Designing a minibinder against a bacterial ketosteroid isomerase homolog

The target is a bacterial ketosteroid isomerase homolog: MNESTPEPSESDVLTAASAIVDAFAATDTQSYFSRFAEDASFVFHPEARRLNTRAEYEREWASWLADGWSVAACASSDQLVQTFPGGAVFSHTVDTTVNTADGRESYRERESIVFRRLGDGELIAIHEHLSTVPDPADGSSALGPSADESTPDTEEVPQ

The starting binder is: SEALIALLGGKDSYYAQQMRFYLHYPKRKLRRELREAPDDDGYRKRRLEERIAIVDEMLAALR

Co-folded model of the target and the binder:
Amino acid sequence: MNESTPEPSESDVLTAASAIVDAFAATDTQSYFSRFAEDASFVFHPEARRLNTRAEYEREWASWLADGWSVAACASSDQLVQTFPGGAVFSHTVDTTVNTADGRESYRERESIVFRRLGDGELIAIHEHLSTVPDPADGSSALGPSADESTPDTEEVPQ
Amino acid sequence: SEALIALLGGKDSYYAQQMRFYLHYPKRKLRRELREAPDDDGYRKRRLEERIAIVDEMLAALR
Repeated sequence: MNESTPEPSESDVLTAASAIVDAFAATDTQSYFSRFAEDASFVFHPEARRLNTRAEYEREWASWLADGWSVAACASSDQLVQTFPGGAVFSHTVDTTVNTADGRESYRERESIVFRRLGDGELIAIHEHLSTVPDPADGSSALGPSADESTPDTEEVPQ
Repeated sequence: SEALIALLGGKDSYYAQQMRFYLHYPKRKLRRELREAPDDDGYRKRRLEERIAIVDEMLAALR
């Protein structure tokens, strides 16, 4: 009896993740949500509660679209794939630019996506977690008072 | 304002971006509430409009 549970390949995970990123970047509602399980869950840092179903996220997304929100760009970097029997964790940094009724805004986030491998080998996302990423180049809290010399000639002040 | 932006490290700093993000996100929720408010509930509509205007004033200070 063969008891091994198939693992996805790293290539299949990268392809599945790229499809999510591309559909998000295109603001393609049908393509984007088709890649998540009905019982998928989502943690978004400005959302007070975890969204516990795809339908809950679809409701928020529809509300955002109704308000004039769309994605102008979404760039994935610093990707990591970790496979295991039956699924994978995909981690990356995302730089997202959105259109809003009030103009464009850009954000950097860390995202983890958990995939389940289906019986036909297709990957479906079951969980997405987004958090913020402080930009080290901002310098606001990188070093304490003992860092380098005085910075009175520098326009930035440490936090 | 210019003083606030300088304190945060510039208009493109992480802190300024995060503050704007955390104002835009609830603004979208307020605008949904305004769209869903009954047409005959003028008091609720005015209160929602006032809250949105305050958020817009805060966003303007961060640009």

All structures and outcomes here are computed rather than measured, so read every effect on binding as a prediction.

What happens when the starting binder takes the mutations Y25K/R63Y? Predicted binding is far weaker. Binder Y25 originally rests against target P46, E47 and W64 and hydrogen bonds to E47, while binder R63 only grazes target D102. The candidate cannot be placed reliably on the target. Losing the aromatic ring at 25 is the likelier cause, though the two mutations are not separated. The starting design remains the incumbent, the best so far.

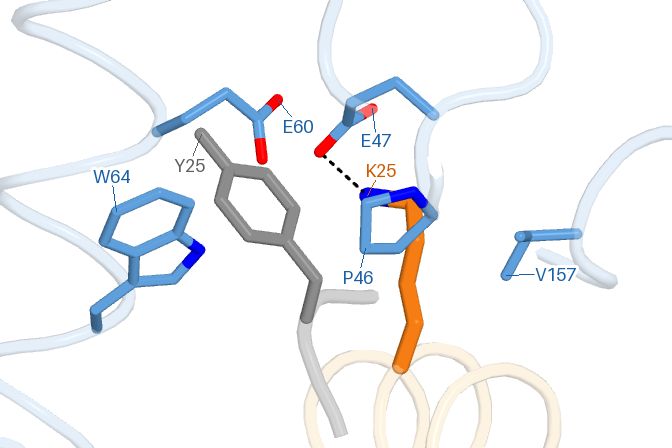
Y25K is shown with target P46, E47 and W64, with the old side chain gray, the new one orange and target residues blue. Only one of the repeated predictions is pictured each time, with dashes for its possible hydrogen bonds; the text follows the consensus of the predictions, so the two can differ.

How does Y15R, in the binder's second helix, fare? Computed binding goes up, and this candidate becomes the incumbent. Neither tyrosine nor arginine holds a steady target contact in this comparison, and binder Y22 loses a hydrogen bond to the backbone of target H45. These contacts do not explain the gain.

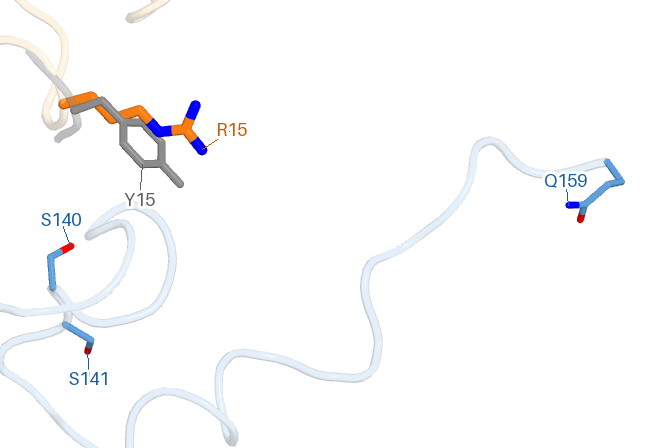
Y15R is shown with target S140, S141 and Q159.

What does shortening a second-helix amide with Q18N do? Predicted binding is about the same, so the incumbent stays. The glutamine only brushes target T132 and V133, whereas asparagine packs against T132. Nearby, binder Y14 gains packing and a hydrogen bond with target R108 but gives up its bond to the backbone of target V133, changes that may cancel out.

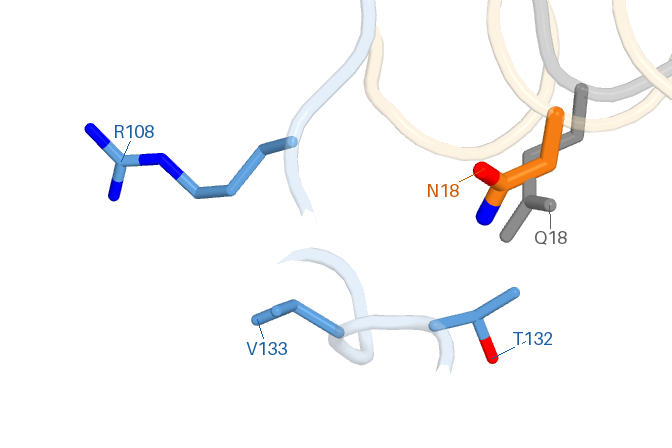
Q18N is shown with target R108, T132 and V133.

Does H24N, farther along that helix, make a difference? Computed binding holds level, and the mutation is not kept. Histidine lies against target D102 and E105, which the smaller asparagine scarcely reaches. This suggests that the packing of the histidine ring contributes little.

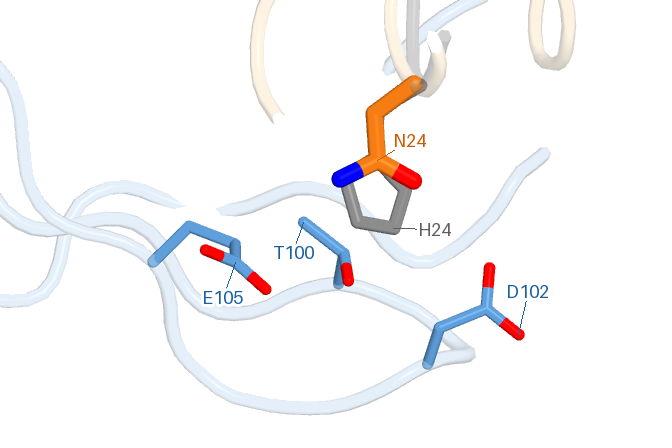
H24N is shown with target T100, D102 and E105.

What comes of the pair Q18N/R28M? It outperforms the incumbent in silico, and both mutations carry forward. Binder N18 again meets target T132, and binder Y14 makes the same exchange of partners. In the second helix, M28 lies against target W64, D67 and W69, just as arginine does. The binder also shifts, and its R35 gains contact with target A66.

Since Q18N alone makes no clear difference, the gain points to R28M, by itself or in concert with N18. A flexible, nonpolar methionine plausibly suits the tryptophan rings better than a charged side chain that is costly to shield from water.

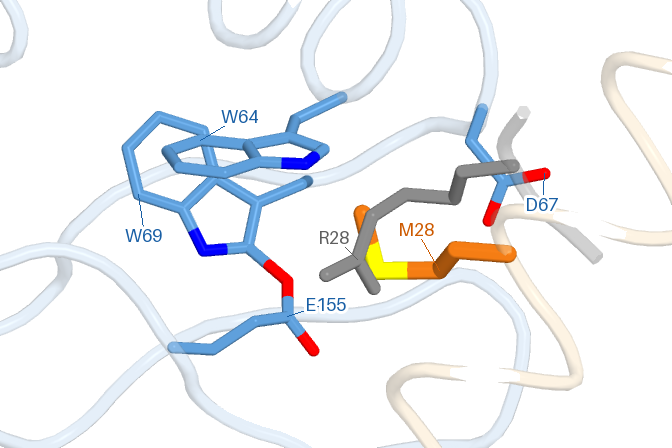
R28M is shown with target W64, D67 and W69.

What follows when Y22F removes a hydroxyl from the second helix? The modelled interface deteriorates, and the incumbent keeps Y22. Tyrosine both packs against and hydrogen bonds to H45 in a target loop. Phenylalanine does neither and rests on target P46 instead. A new contact between binder Q17 and target Y107 apparently cannot make up for the lost hold on the histidine.

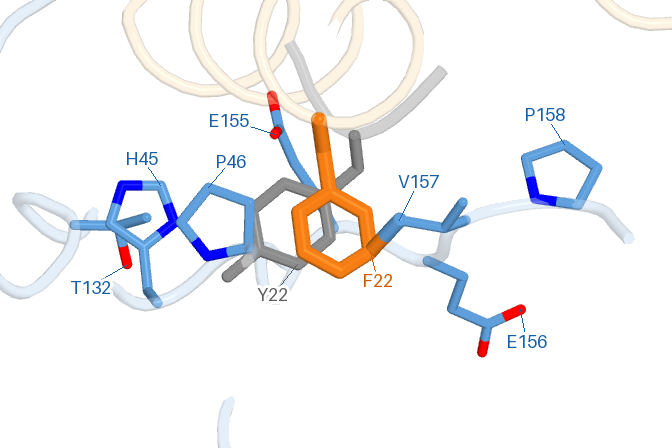
Y22F is shown with target H45, P46 and T132.

How does the binder respond to Y25A? Computed binding goes down sharply, and the candidate is dropped. Alanine still touches target P46 but loses tyrosine's packing with target E47 and W64 and its hydrogen bond to E47. Binder Y14 also loses contact with target P136. This single mutation shows how much the prediction depends on Y25, probably because its ring fills the space by the proline and tryptophan while its hydroxyl pairs with the carboxylate.

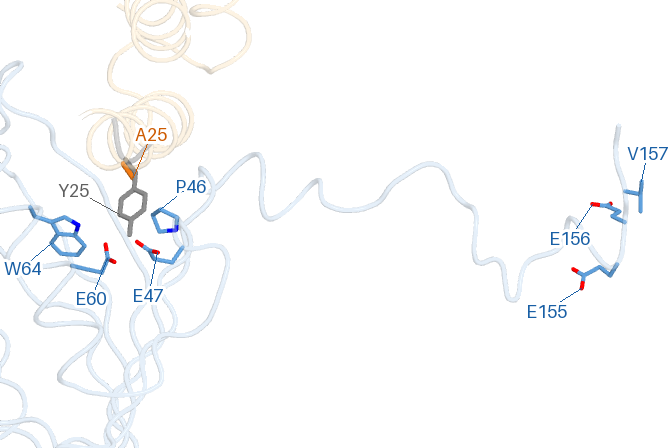
Y25A is shown with target P46, E47 and W64.

What is the effect of F21Y/L23E, both in the second helix? The candidate underperforms by a wide margin in silico, leaving the incumbent in place. Binder F21 sits against target H45 and Y107. Tyrosine keeps these partners, adds target P46 and E109, and hydrogen bonds to E109. However, the pose moves: binder Y22 loses its hydrogen bond to target H45, and binder Y25 trades its bond to target E47 for packing and a bond with target W69.

The added hydroxyl may therefore win a partner at its neighbors' expense. Binder position 23 has no lasting target contact with either side chain, but a charge replacing leucine could disturb the binder's fold, so neither mutation can take the blame alone.

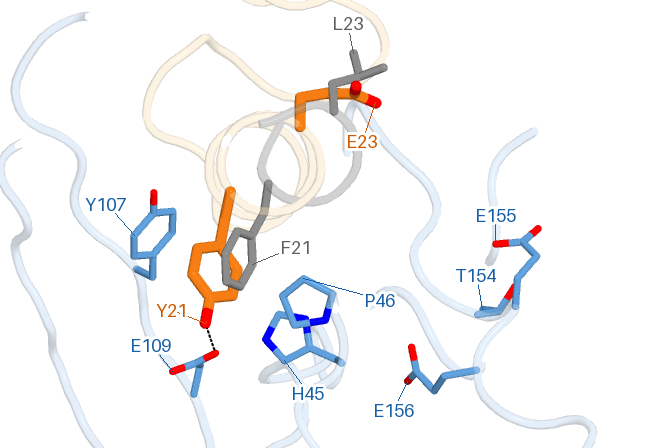
F21Y/L23E is shown with target H45, P46, Y107 and E109.

Where does R35I, late in the second helix, lead? It is expected to reduce affinity and is not adopted. Arginine forms a salt bridge with target D67, hydrogen bonds to the backbone of target S63 and leans on target A66. The short, branched isoleucine maintains none of this. As the pose shifts, binder K27 gains packing with target D102, but binder R31 loses packing with target D67 and binder R32 loses its salt bridge to target E60. R35 appears to help secure this end of the helix.

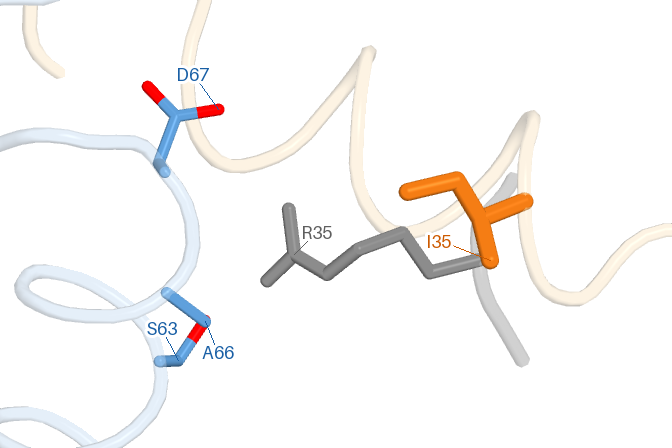
R35I is shown with target S63, A66 and D67.

What about a larger ring, with Y22W? Predicted binding is weaker, so tyrosine stays. Tryptophan retains a hydrogen bond to target H45, yet its packing moves from that residue to target P46, as with phenylalanine. A hydrogen bond alone thus seems insufficient. Tyrosine's advantage may be a shape that lets it bond to the histidine and lie against it at once.

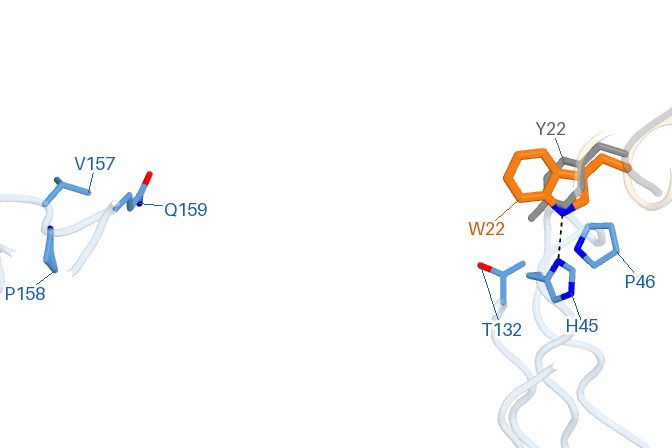
Y22W is shown with target H45, P46 and T132.

Does E49Q, in the binder's third helix, alter the picture? The candidate ties with the incumbent in silico and is set aside. Neither glutamate nor its neutral counterpart engages the target consistently, which fits a charge with little role at the interface.

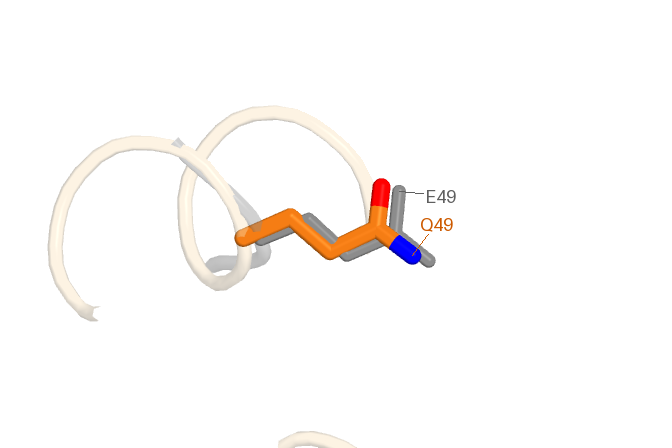
E49Q is shown with no target residue near enough to draw.

How does V55I, also in the third helix, compare? It is expected to enhance affinity, and the candidate takes over as incumbent. Neither side chain has a steady target contact, so the interface offers no direct explanation. The extra carbon might improve packing within the binder, but that is conjecture.

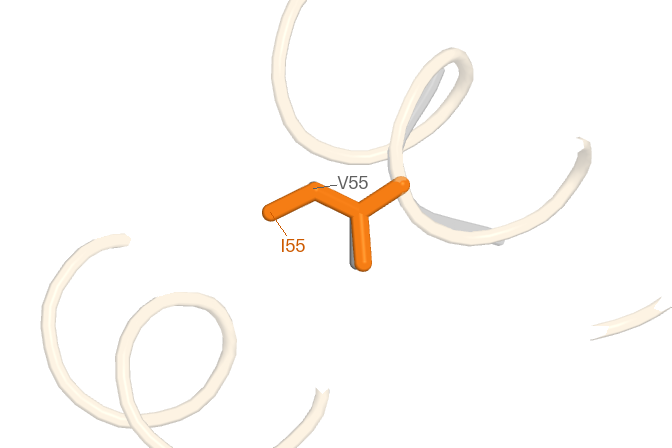
V55I is shown with no target residue in drawing range.

What does H24N do in this updated background? Again predicted binding is essentially unchanged, and H24 stays. Here histidine packs against target E105 and hydrogen bonds to it, while asparagine only skims target D102 and E105. Even that bond seems dispensable, perhaps because water can satisfy the same groups.

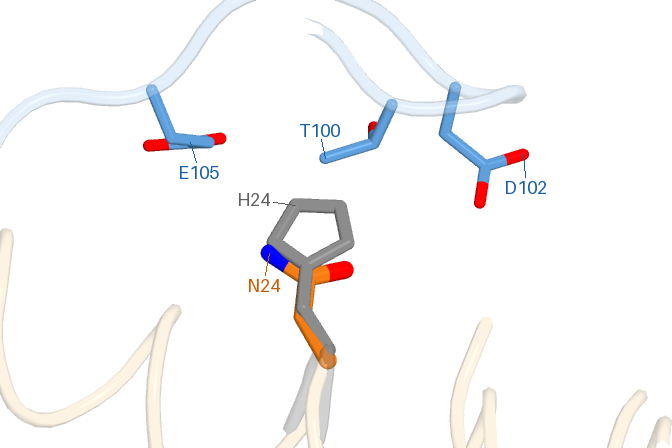
H24N is shown with target T100, D102 and E105.

What results when F21V swaps a ring for a small branched side chain? Computed binding goes down, and the incumbent stands. Phenylalanine now spans target H45, P46 and Y107, whereas valine reaches only Y107. Binder Y22 loses its hydrogen bond to target H45, and binder Y25 leaves target E47 to bond with target W69 and Y107. Binder D56 also comes close to the like charge of target D102. Both candidates that alter F21 lose the same tyrosine hydrogen bonds, suggesting that its ring helps position those neighbors.

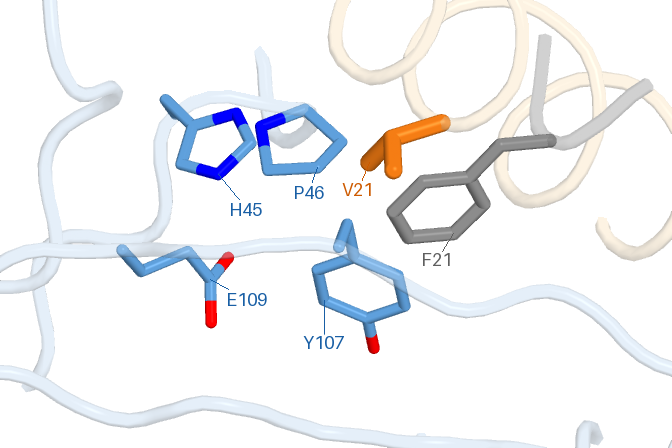
F21V is shown with target H45, P46 and Y107.

How does trimming a third-helix side chain with R46A play out? The modelled interface is about as good as before, and the mutation is not carried forward. Neither arginine nor alanine keeps in contact with the target, so there is probably little binding to lose here.

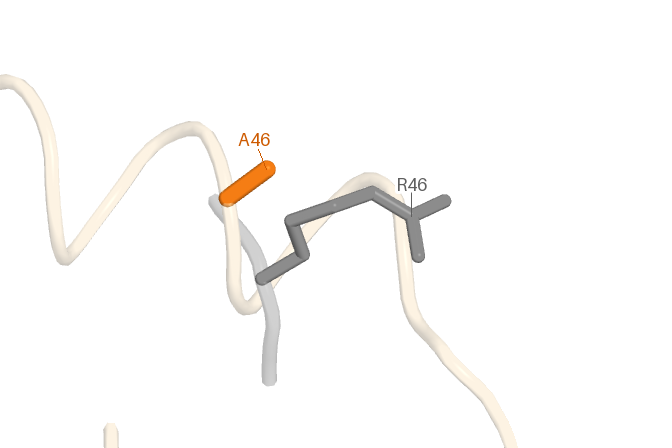
R46A is shown with no target residue close enough to include.

What does R35H bring? Predicted binding is weaker, and the incumbent keeps arginine. Its salt bridge to target D67 and packing with target A66 disappear, and histidine finds no steady partner. Binder R15 also loses packing with target D135, a contact present in the incumbent's model. Like isoleucine, the shorter and mostly neutral histidine seems to lack the reach and charge this site favors.

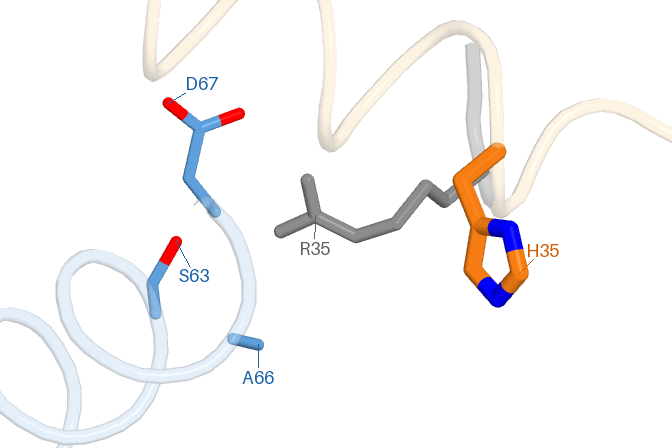
R35H is shown with target S63, A66 and D67.

The best design overall carries Y15R/Q18N/R28M/V55I, with a confidently modelled interface and far stronger predicted binding than the start. Its sequence is: SEALIALLGGKDSYRAQNMRFYLHYPKMKLRRELREAPDDDGYRKRRLEERIAIIDEMLAALR

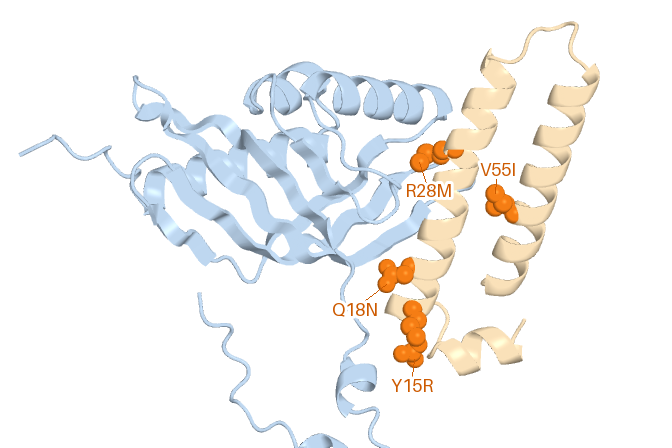
The whole complex is shown with the target pale blue, the binder pale orange and the side chains of Y15R/Q18N/R28M/V55I as orange spheres.

Against this target, the predictions favor a second helix with an aromatic center. That means phenylalanine at binder position 21 against target H45, P46 and Y107, tyrosine at 22 to bond with and pack against target H45, and tyrosine at 25 against target P46, E47 and W64. Methionine at 28, tested only alongside N18, appears to suit target W64 and W69.

Around that center, the models favor long, positive side chains facing the target's acids. The clearest case is binder R35 with target D67, while binder R20, K27, K29, R31 and R32 form salt bridges that no mutation tests. Arginine is also favored at 15 and pairs with target D135 and D138 in the final model, although those bridges are not seen when it is first introduced. Isoleucine is favored at 55 without steady target contact, and the single mutations tried at binder positions 18, 24, 46 and 49 matter little. The predictions argue against shrinking F21 or Y25, changing Y22 to another aromatic, replacing R35 with a shorter, neutral residue, or accepting new contacts at the cost of the central tyrosines' hydrogen bonds.